# Side-chain replacements in a minibinder against a phage XkdN-like protein

The target was a phage XkdN-like protein from Megamonas.

Target sequence: MKIDTTNTLTESQINDWKKQYKKIYKSIVGEEVIIWRKLKRSEYIDIMTNSSFKDDDSNKSPYLRQDAIVKMCCLYPSNMDEIIEENGALSTYISDEIMLKSGFEITATTEM

Starting binder sequence: MTAIEKAEQKIKEAEESLERLAKLKKNAKSEFEKHAYRRGYNFVLFSRASLQIILERLEKEAAQ

The two are predicted to dock like this:
Amino acid sequence: MKIDTTNTLTESQINDWKKQYKKIYKSIVGEEVIIWRKLKRSEYIDIMTNSSFKDDDSNKSPYLRQDAIVKMCCLYPSNMDEIIEENGALSTYISDEIMLKSGFEITATTEM
Amino acid sequence: MTAIEKAEQKIKEAEESLERLAKLKKNAKSEFEKHAYRRGYNFVLFSRASLQIILERLEKEAAQ
Repeated sequence: MKIDTTNTLTESQINDWKKQYKKIYKSIVGEEVIIWRKLKRSEYIDIMTNSSFKDDDSNKSPYLRQDAIVKMCCLYPSNMDEIIEENGALSTYISDEIMLKSGFEITATTEM
Repeated sequence: MTAIEKAEQKIKEAEESLERLAKLKKNAKSEFEKHAYRRGYNFVLFSRASLQIILERLEKEAAQ
């Protein structure tokens, strides 16, 4: 029997991600456990300027950008495309959390 | 209105919505409202990104 370790959450894998990304996050949505990292500046620029979201009326593009953020930052599970498809609101909530932790909310600006 | 003018108007409306949603989130009285306004803000932000791409495409086409 061959075990697909890409879908198995291990402490070793978690520690490797912590070393590589400094901080990782766990979200639980229903029965789904999602582990993700922060969005890099270059990735944010790519997502916000990517013309491959070619919905001319822009009705779909916000949802496609949510999906792109989640897929880019998702560390676990490895079948995130299937999980997003099966859970219609998941990308909206997870992308919002990714944006928050990636510094897209300023808590204070003060003159020194 | 031309297609360029329509896109510019939609971008302006999106920018006004972003400002309103940022204020609503800042002044929200509950975590539920705060999260809802944050999600709305991000949605409009993503929509504005697409409108800007559309505007740039239209401007290139008009210059040809």

All structures and outcomes reported here were computed, and none was measured in an assay.

## 1. Mutant Q52Y

With Q52Y, the binder was predicted to hold the target more firmly than the starting design did. Position 52, in the binder's second helix, made no steady target contact as glutamine or as tyrosine, so the contacts did not explain the gain. This mutant became the template, the best design so far, on which further replacements were made.

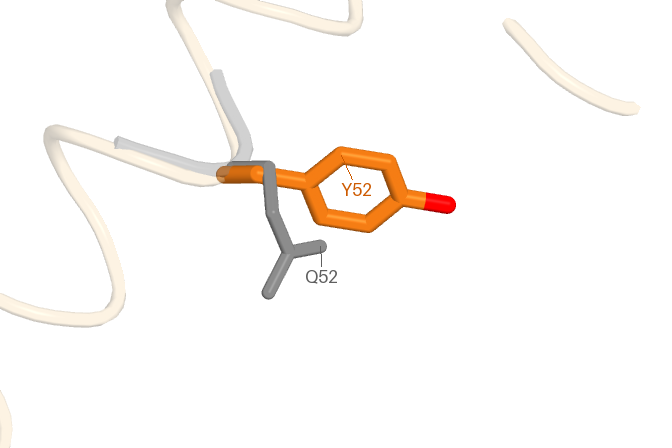
Q52Y, with no target residue near enough to draw; close-ups show old side chains in gray, new ones in orange and target residues in blue. Each close-up shows one of several predicted models, with close polar atoms joined by dashes; a bond that most other predictions lack is treated as absent in the text.

## 2. Mutant K34F, R38M, I53V

Swapping in K34F, R38M and I53V gave a much weaker predicted binder, and the template was kept. In the second helix, Arg38 had packed against target Asp96 and Leu100 and formed salt bridges with Asp96 and Glu97. Met38 packed against target Phe104 instead, while Phe34 made a new contact with Leu100. Val53 kept target Ser51 but lost Thr49. Binder Arg39 gained a salt bridge to Asp96 and lost its packing against target Tyr93. Removing a positive charge beside acidic residues may have been costly, but no replacement was isolated.

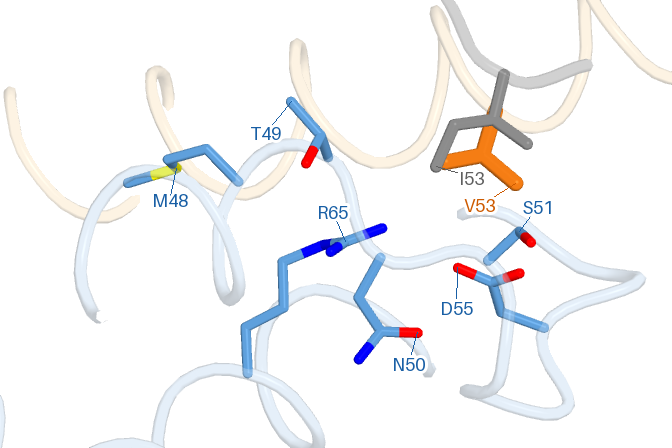
I53V with target Met48, Thr49, Asn50, Ser51, Asp55 and Arg65.

## 3. Mutant E19A, K25H

The E19A, K25H mutant was modelled as engaging the target more strongly than the template, and succeeded it. Both positions lay in the first helix, and position 19 made no steady contact before or after. Lys25 had only grazed target Glu105, whereas His25 packed against Ile106 in a target loop. A ring may suit that hydrophobic side chain better than a flexible lysine, although E19A could also have contributed. Binder Arg38 lost its salt bridge to target Glu97.

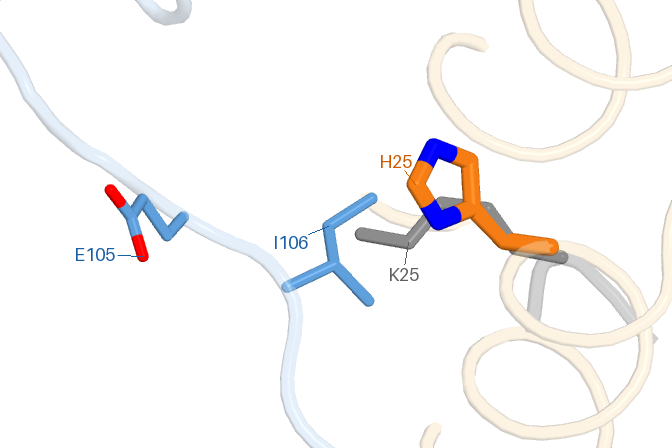
K25H with target Glu105 and Ile106.

## 4. Mutant F32A, S47A

With F32A and S47A in place, predicted binding was about the same, and the template stood. Neither residue at position 32 contacted the target steadily. Ser47 had brushed target Pro62, and Ala47 brushed both Ser61 and Pro62. The salt bridges from binder Arg38 to target Asp96 and from binder Arg57 to target Asp56 disappeared at no evident cost.

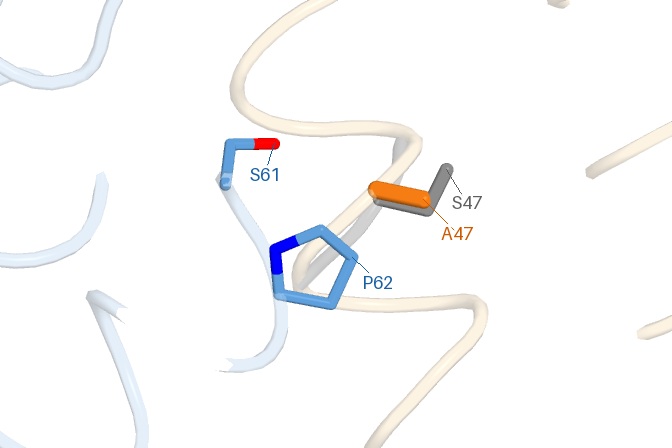
S47A with target Ser61 and Pro62.

## 5. Mutant A49V, S50A

Introducing A49V and S50A sharply lowered predicted affinity, and both were discarded. Ala49 had packed against target Met48. Ser50 had packed against target Lys54 and hydrogen-bonded to Ser61, Arg65 and the backbone of Phe53. The mutant could not be placed reliably on the target, so its contacts were unknown. Alanine lacks the hydroxyl for such bonds, and branched valine may have crowded Met48; either could have caused the loss.

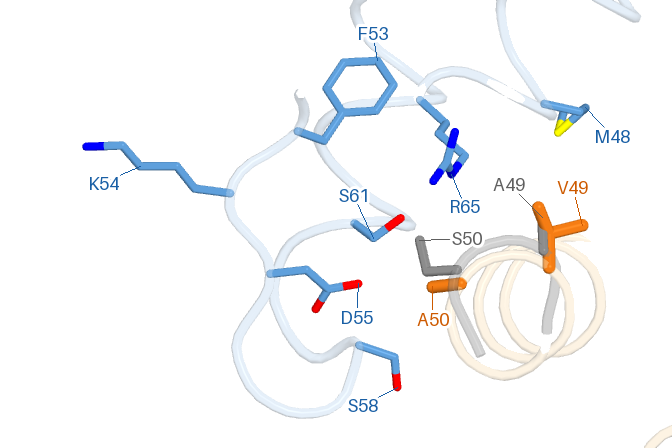
S50A and A49V with target Met48, Phe53, Lys54, Asp55, Ser58, Ser61 and Arg65.

## 6. Mutant R38H, R57I

For R38H with R57I, the prediction was a large loss of affinity, leaving the template unchanged. Arg38 had lain against target Asp96, Leu100 and Ile106, with a salt bridge to Asp96. Arg57 had paired with target Asp56, though close to the like charge of Lys54. No dependable bound structure emerged. Shorter, mostly neutral histidine probably could not reproduce arginine's reach and charge, but the effect of Ile57 was not separated.

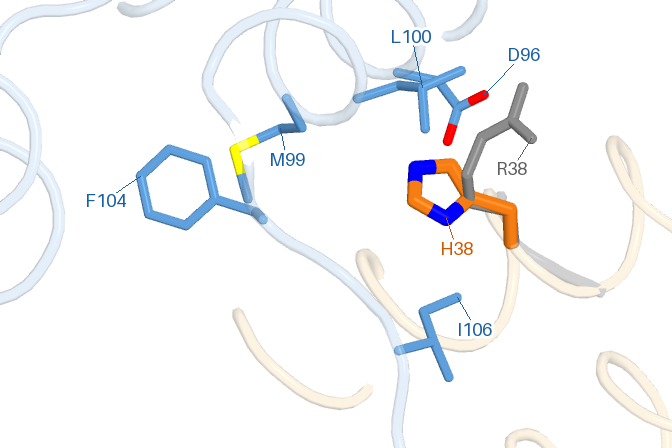
R38H, laid onto the earlier design's pose, with target Asp96, Met99, Leu100, Phe104 and Ile106.

## 7. Mutant Y41L, F46S, A49F

With Y41L, F46S and A49F, the binder was predicted to hold the target far less firmly, and none was retained. Phe46 had packed among target Met48, Pro62, Arg65, Gln66, Ile69 and Met99, with a backbone hydrogen bond to Arg65. Tyr41 had rested on target Ile106, and Ala49 on Met48. The mutant's placement was uncertain. Serine would leave the largely hydrophobic site of Phe46 unfilled, and a ring at 49 might not fit, but the individual costs were unknown.

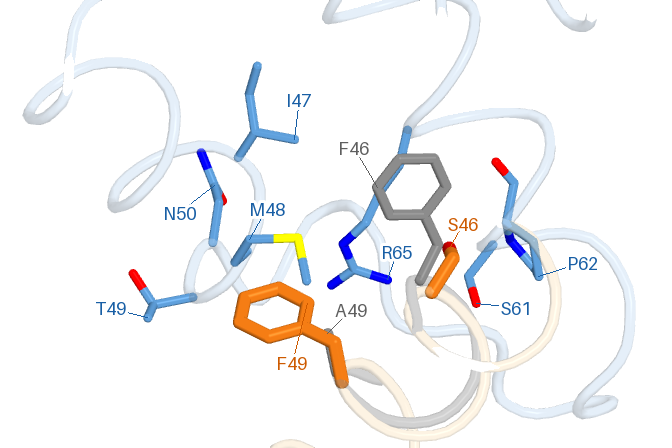
F46S and A49F, laid onto the earlier design's pose, with target Ile47, Met48, Thr49, Asn50, Ser61, Pro62 and Arg65.

## 8. Mutant K23E, H25K

Swapping in K23E and H25K produced a weaker predicted binder, so the template remained. Position 23 made no steady contact in either form. Restoring Lys25 traded packing against target Ile106 for a marginal contact with Glu105, and binder Arg57 no longer sat near target Lys54. The result agreed with mutant 3 in suggesting a benefit from His25, although each comparison included a second replacement.

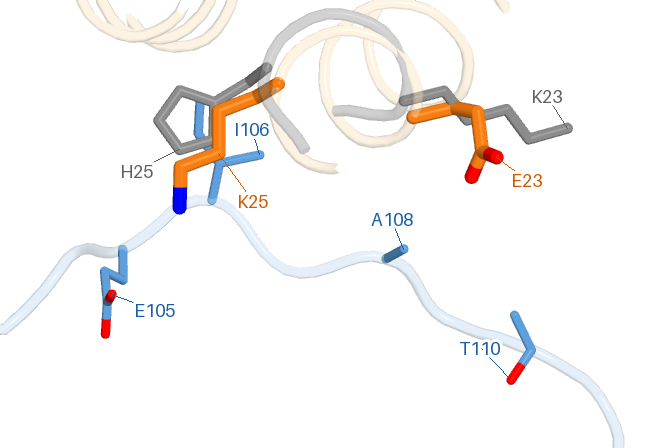
H25K and K23E with target Glu105, Ile106, Ala108 and Thr110.

## 9. Mutant K10T, N42D, A49V

The K10T, N42D, A49V mutant was computed to engage the target far less strongly than the template and was set aside. Lys10 had made no steady contact, Asn42 had hydrogen-bonded to target Asp96, and Ala49 had packed against target Met48. No reliable complex was obtained. Asp42 would put a negative charge beside Asp96, a likely repulsion, but this mutant also shared Val49 with mutant 5.

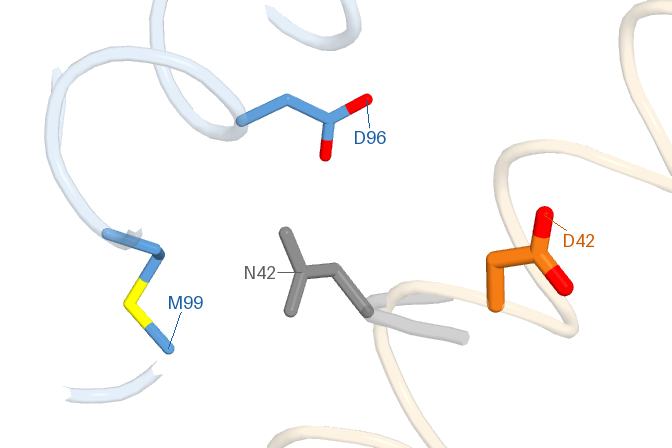
N42D with target Asp96 and Met99.

## 10. Mutant S47A

With S47A alone, the binder was expected to bind about as well as the template, which was kept. As in mutant 4, a light contact with target Pro62 extended to Ser61. The serine hydroxyl therefore appeared dispensable, and comparison of the two mutants suggested that F32A had also mattered little.

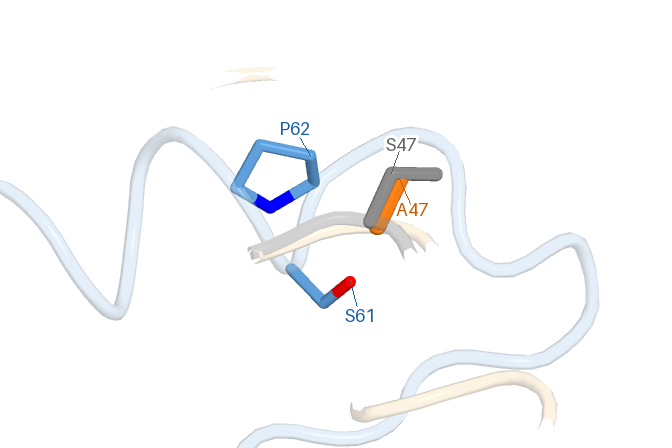
S47A with target Ser61 and Pro62.

## 11. Mutant L45R, F46Y, I54E

Introducing L45R, F46Y and I54E greatly reduced predicted affinity, and the template stood. Leu45 had lightly touched target Tyr44, Met48 and Met99, Ile54 had grazed target Asp55, and Phe46 had filled the site between target Met48, Pro62 and Met99. The mutant's binding mode was unresolved. Each replacement had a possible drawback: a charge beside methionines at 45, an added hydroxyl in a closely packed site at 46, and an acid near an acid at 54.

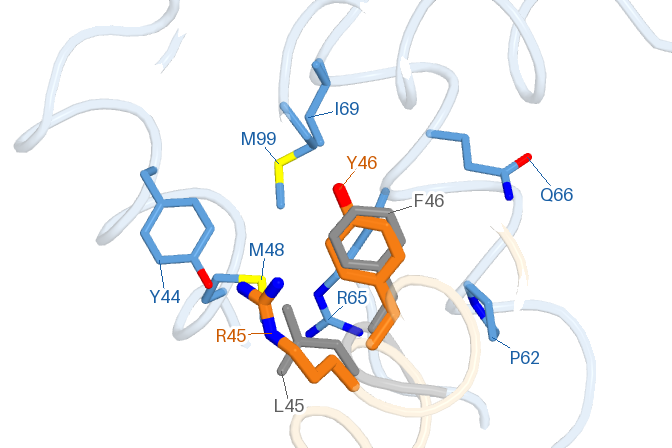
F46Y and L45R, laid onto the earlier design's pose, with target Tyr44, Met48, Pro62, Arg65, Gln66, Ile69 and Met99.

## 12. Mutant R39H

R39H gave a predicted loss of affinity and was not carried forward. Arg39 had packed against target Asp96, and His39 hydrogen-bonded to it instead. Neighboring binder Arg38 lost both its packing and its salt bridge with Asp96. Because that bridge had vanished harmlessly in mutant 4, the lost packing or the reduced positive charge may have mattered more.

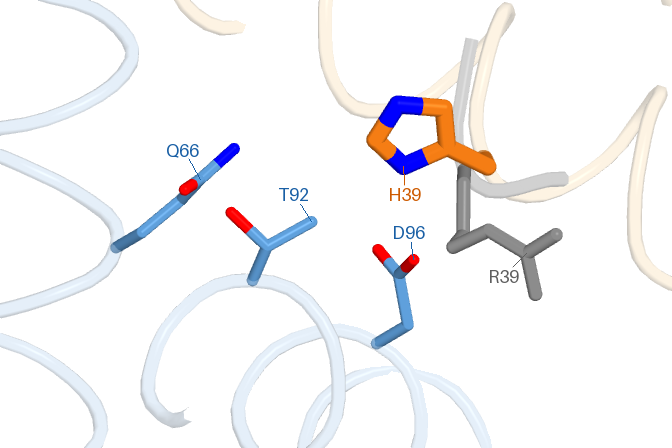
R39H with target Gln66, Thr92 and Asp96.

## 13. Mutant A22Y, Y41I, I53M

With A22Y, Y41I and I53M, the modelled binder held the target much less firmly, and the template was retained. Ala22 had skimmed target Ile106, Thr107 and Ala108, Tyr41 had packed against Ile106, and Ile53 against target Thr49, Ser51 and Lys54. No trustworthy pose was found. Adding bulk at 22 and removing the ring at 41 may have disturbed the fit around Ile106, though Met53 could also have been responsible.

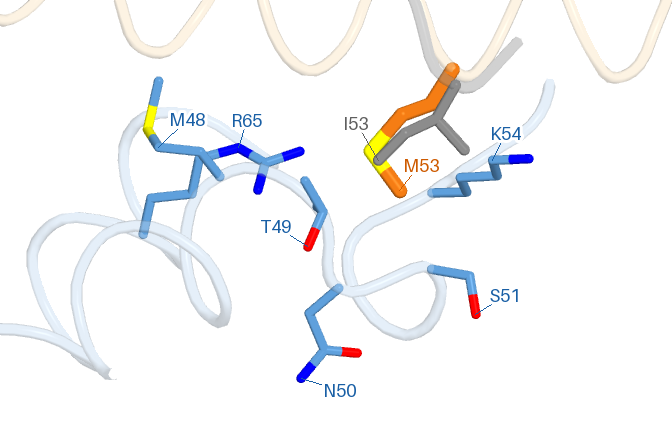
I53M with target Met48, Thr49, Asn50, Ser51, Lys54 and Arg65.

## 14. Mutant L18M, K26A, H35N

Swapping in L18M, K26A and H35N yielded a stronger predicted binder, which became the template. Positions 18 and 26 lay in the first helix and 35 in the second, and none contacted the target steadily before or after. The contacts thus offered no explanation, and the gain belonged to the set as a whole.

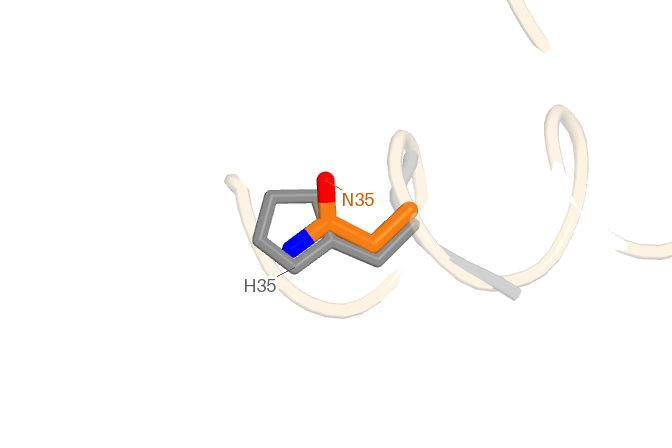
H35N, with no target residue near enough to draw.

## 15. Mutant S30D

The S30D mutant was predicted to engage the target about as strongly as the template and was not adopted. Position 30 sat in the loop between the binder's helices. Neither serine nor aspartate made a steady target contact, consistent with the added charge having little effect.

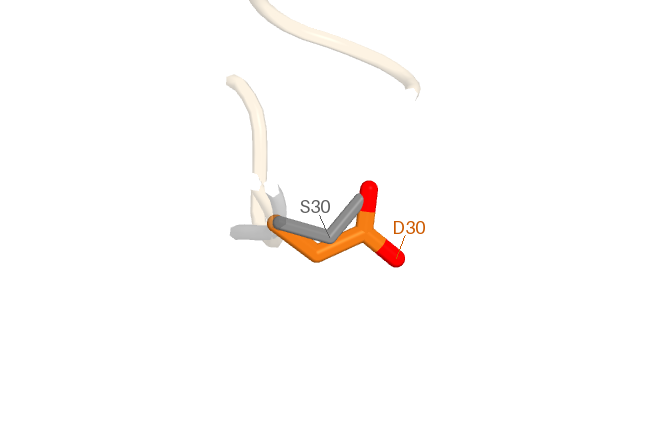
S30D, with no target residue near enough to draw.

## 16. Mutant A49Q

With A49Q in place, predicted binding was worse, and alanine was kept. Gln49 packed against target Met48 just as Ala49 had, so the contact partner alone did not explain the decline. Together with the valine and phenylalanine mutants, this isolated replacement suggested that the site preferred a small side chain.

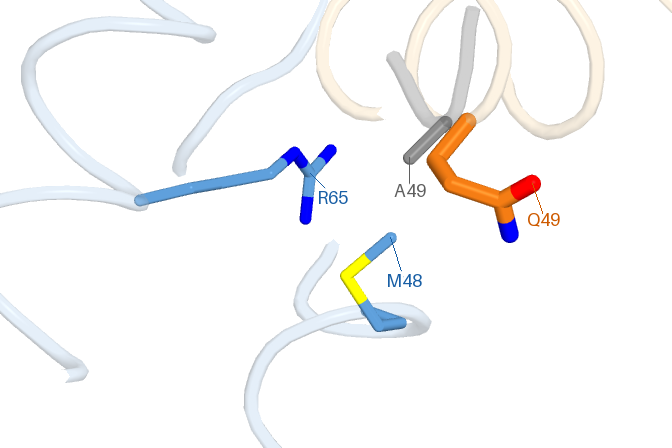
A49Q with target Met48 and Arg65.

## 17. Mutant Q9L, A36G, S47K

Introducing Q9L, A36G and S47K left predicted affinity about level, and the template was unchanged. Positions 9 and 36 made no steady contact in either form. Where Ser47 had only brushed target Pro62, the longer Lys47 packed against it and hydrogen-bonded to target Asn59. These contacts brought no net gain, although the other replacements could have masked one.

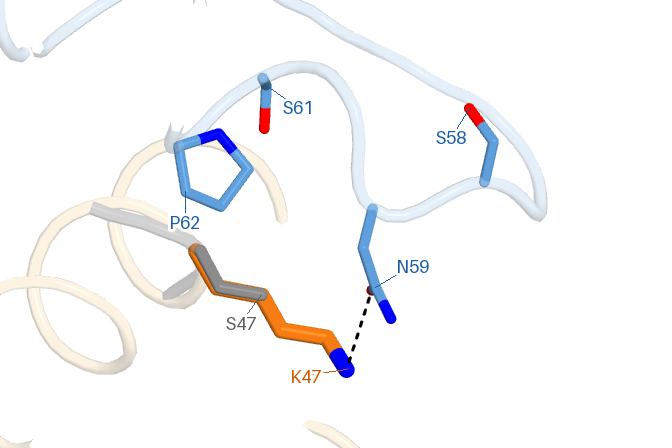
S47K with target Ser58, Asn59, Ser61 and Pro62.

## Final design and requirements of the target

Mutant 14 was the best design overall, carrying L18M, E19A, K25H, K26A, H35N and Q52Y. It had a confidently modelled interface and was predicted to bind far better than the starting design.

Final binder sequence: MTAIEKAEQKIKEAEESMARLAKLHANAKSEFEKNAYRRGYNFVLFSRASLYIILERLEKEAAQ

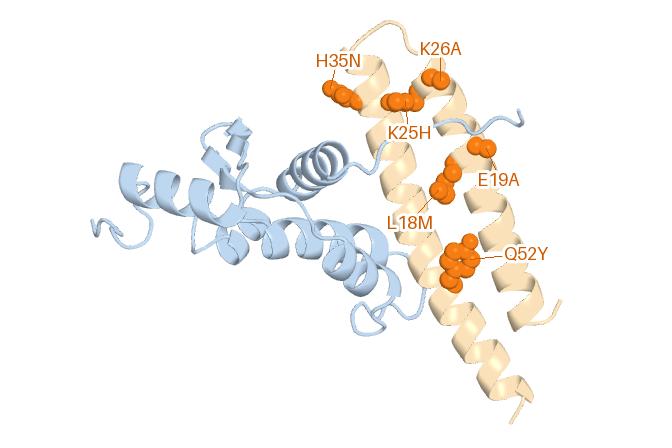
The final complex, with the target in pale blue, the binder in pale orange and side chains that differ from the start as orange spheres.

The predictions favored preserving the contact face of the binder's second helix. At its center, Phe46 packed among target Met48, Pro62, Ile69 and Met99, flanked by Phe43 against target Pro62 and Tyr63 and by Leu45 and a small Ala49 against Met48. Ser50 supplied a hydroxyl for target Ser61 and Arg65, and Ile53 covered target Thr49 and Ser51. Target Asp96 was best met by long, positive side chains at 38 and 39 and a neutral amide at 42, while target Ile106 appeared to suit rings at 25 and 41. Position 47 tolerated serine, alanine or lysine, and most retained replacements lay outside the steady contacts.

The predictions argued most directly against histidine at 39 and glutamine at 49. They also disfavored other bulky residues at 49, an acid at 42, a charge at 45, and the loss of Arg38, Tyr41, Phe46, Ser50 or Ile53, although those changes were tested only in combinations.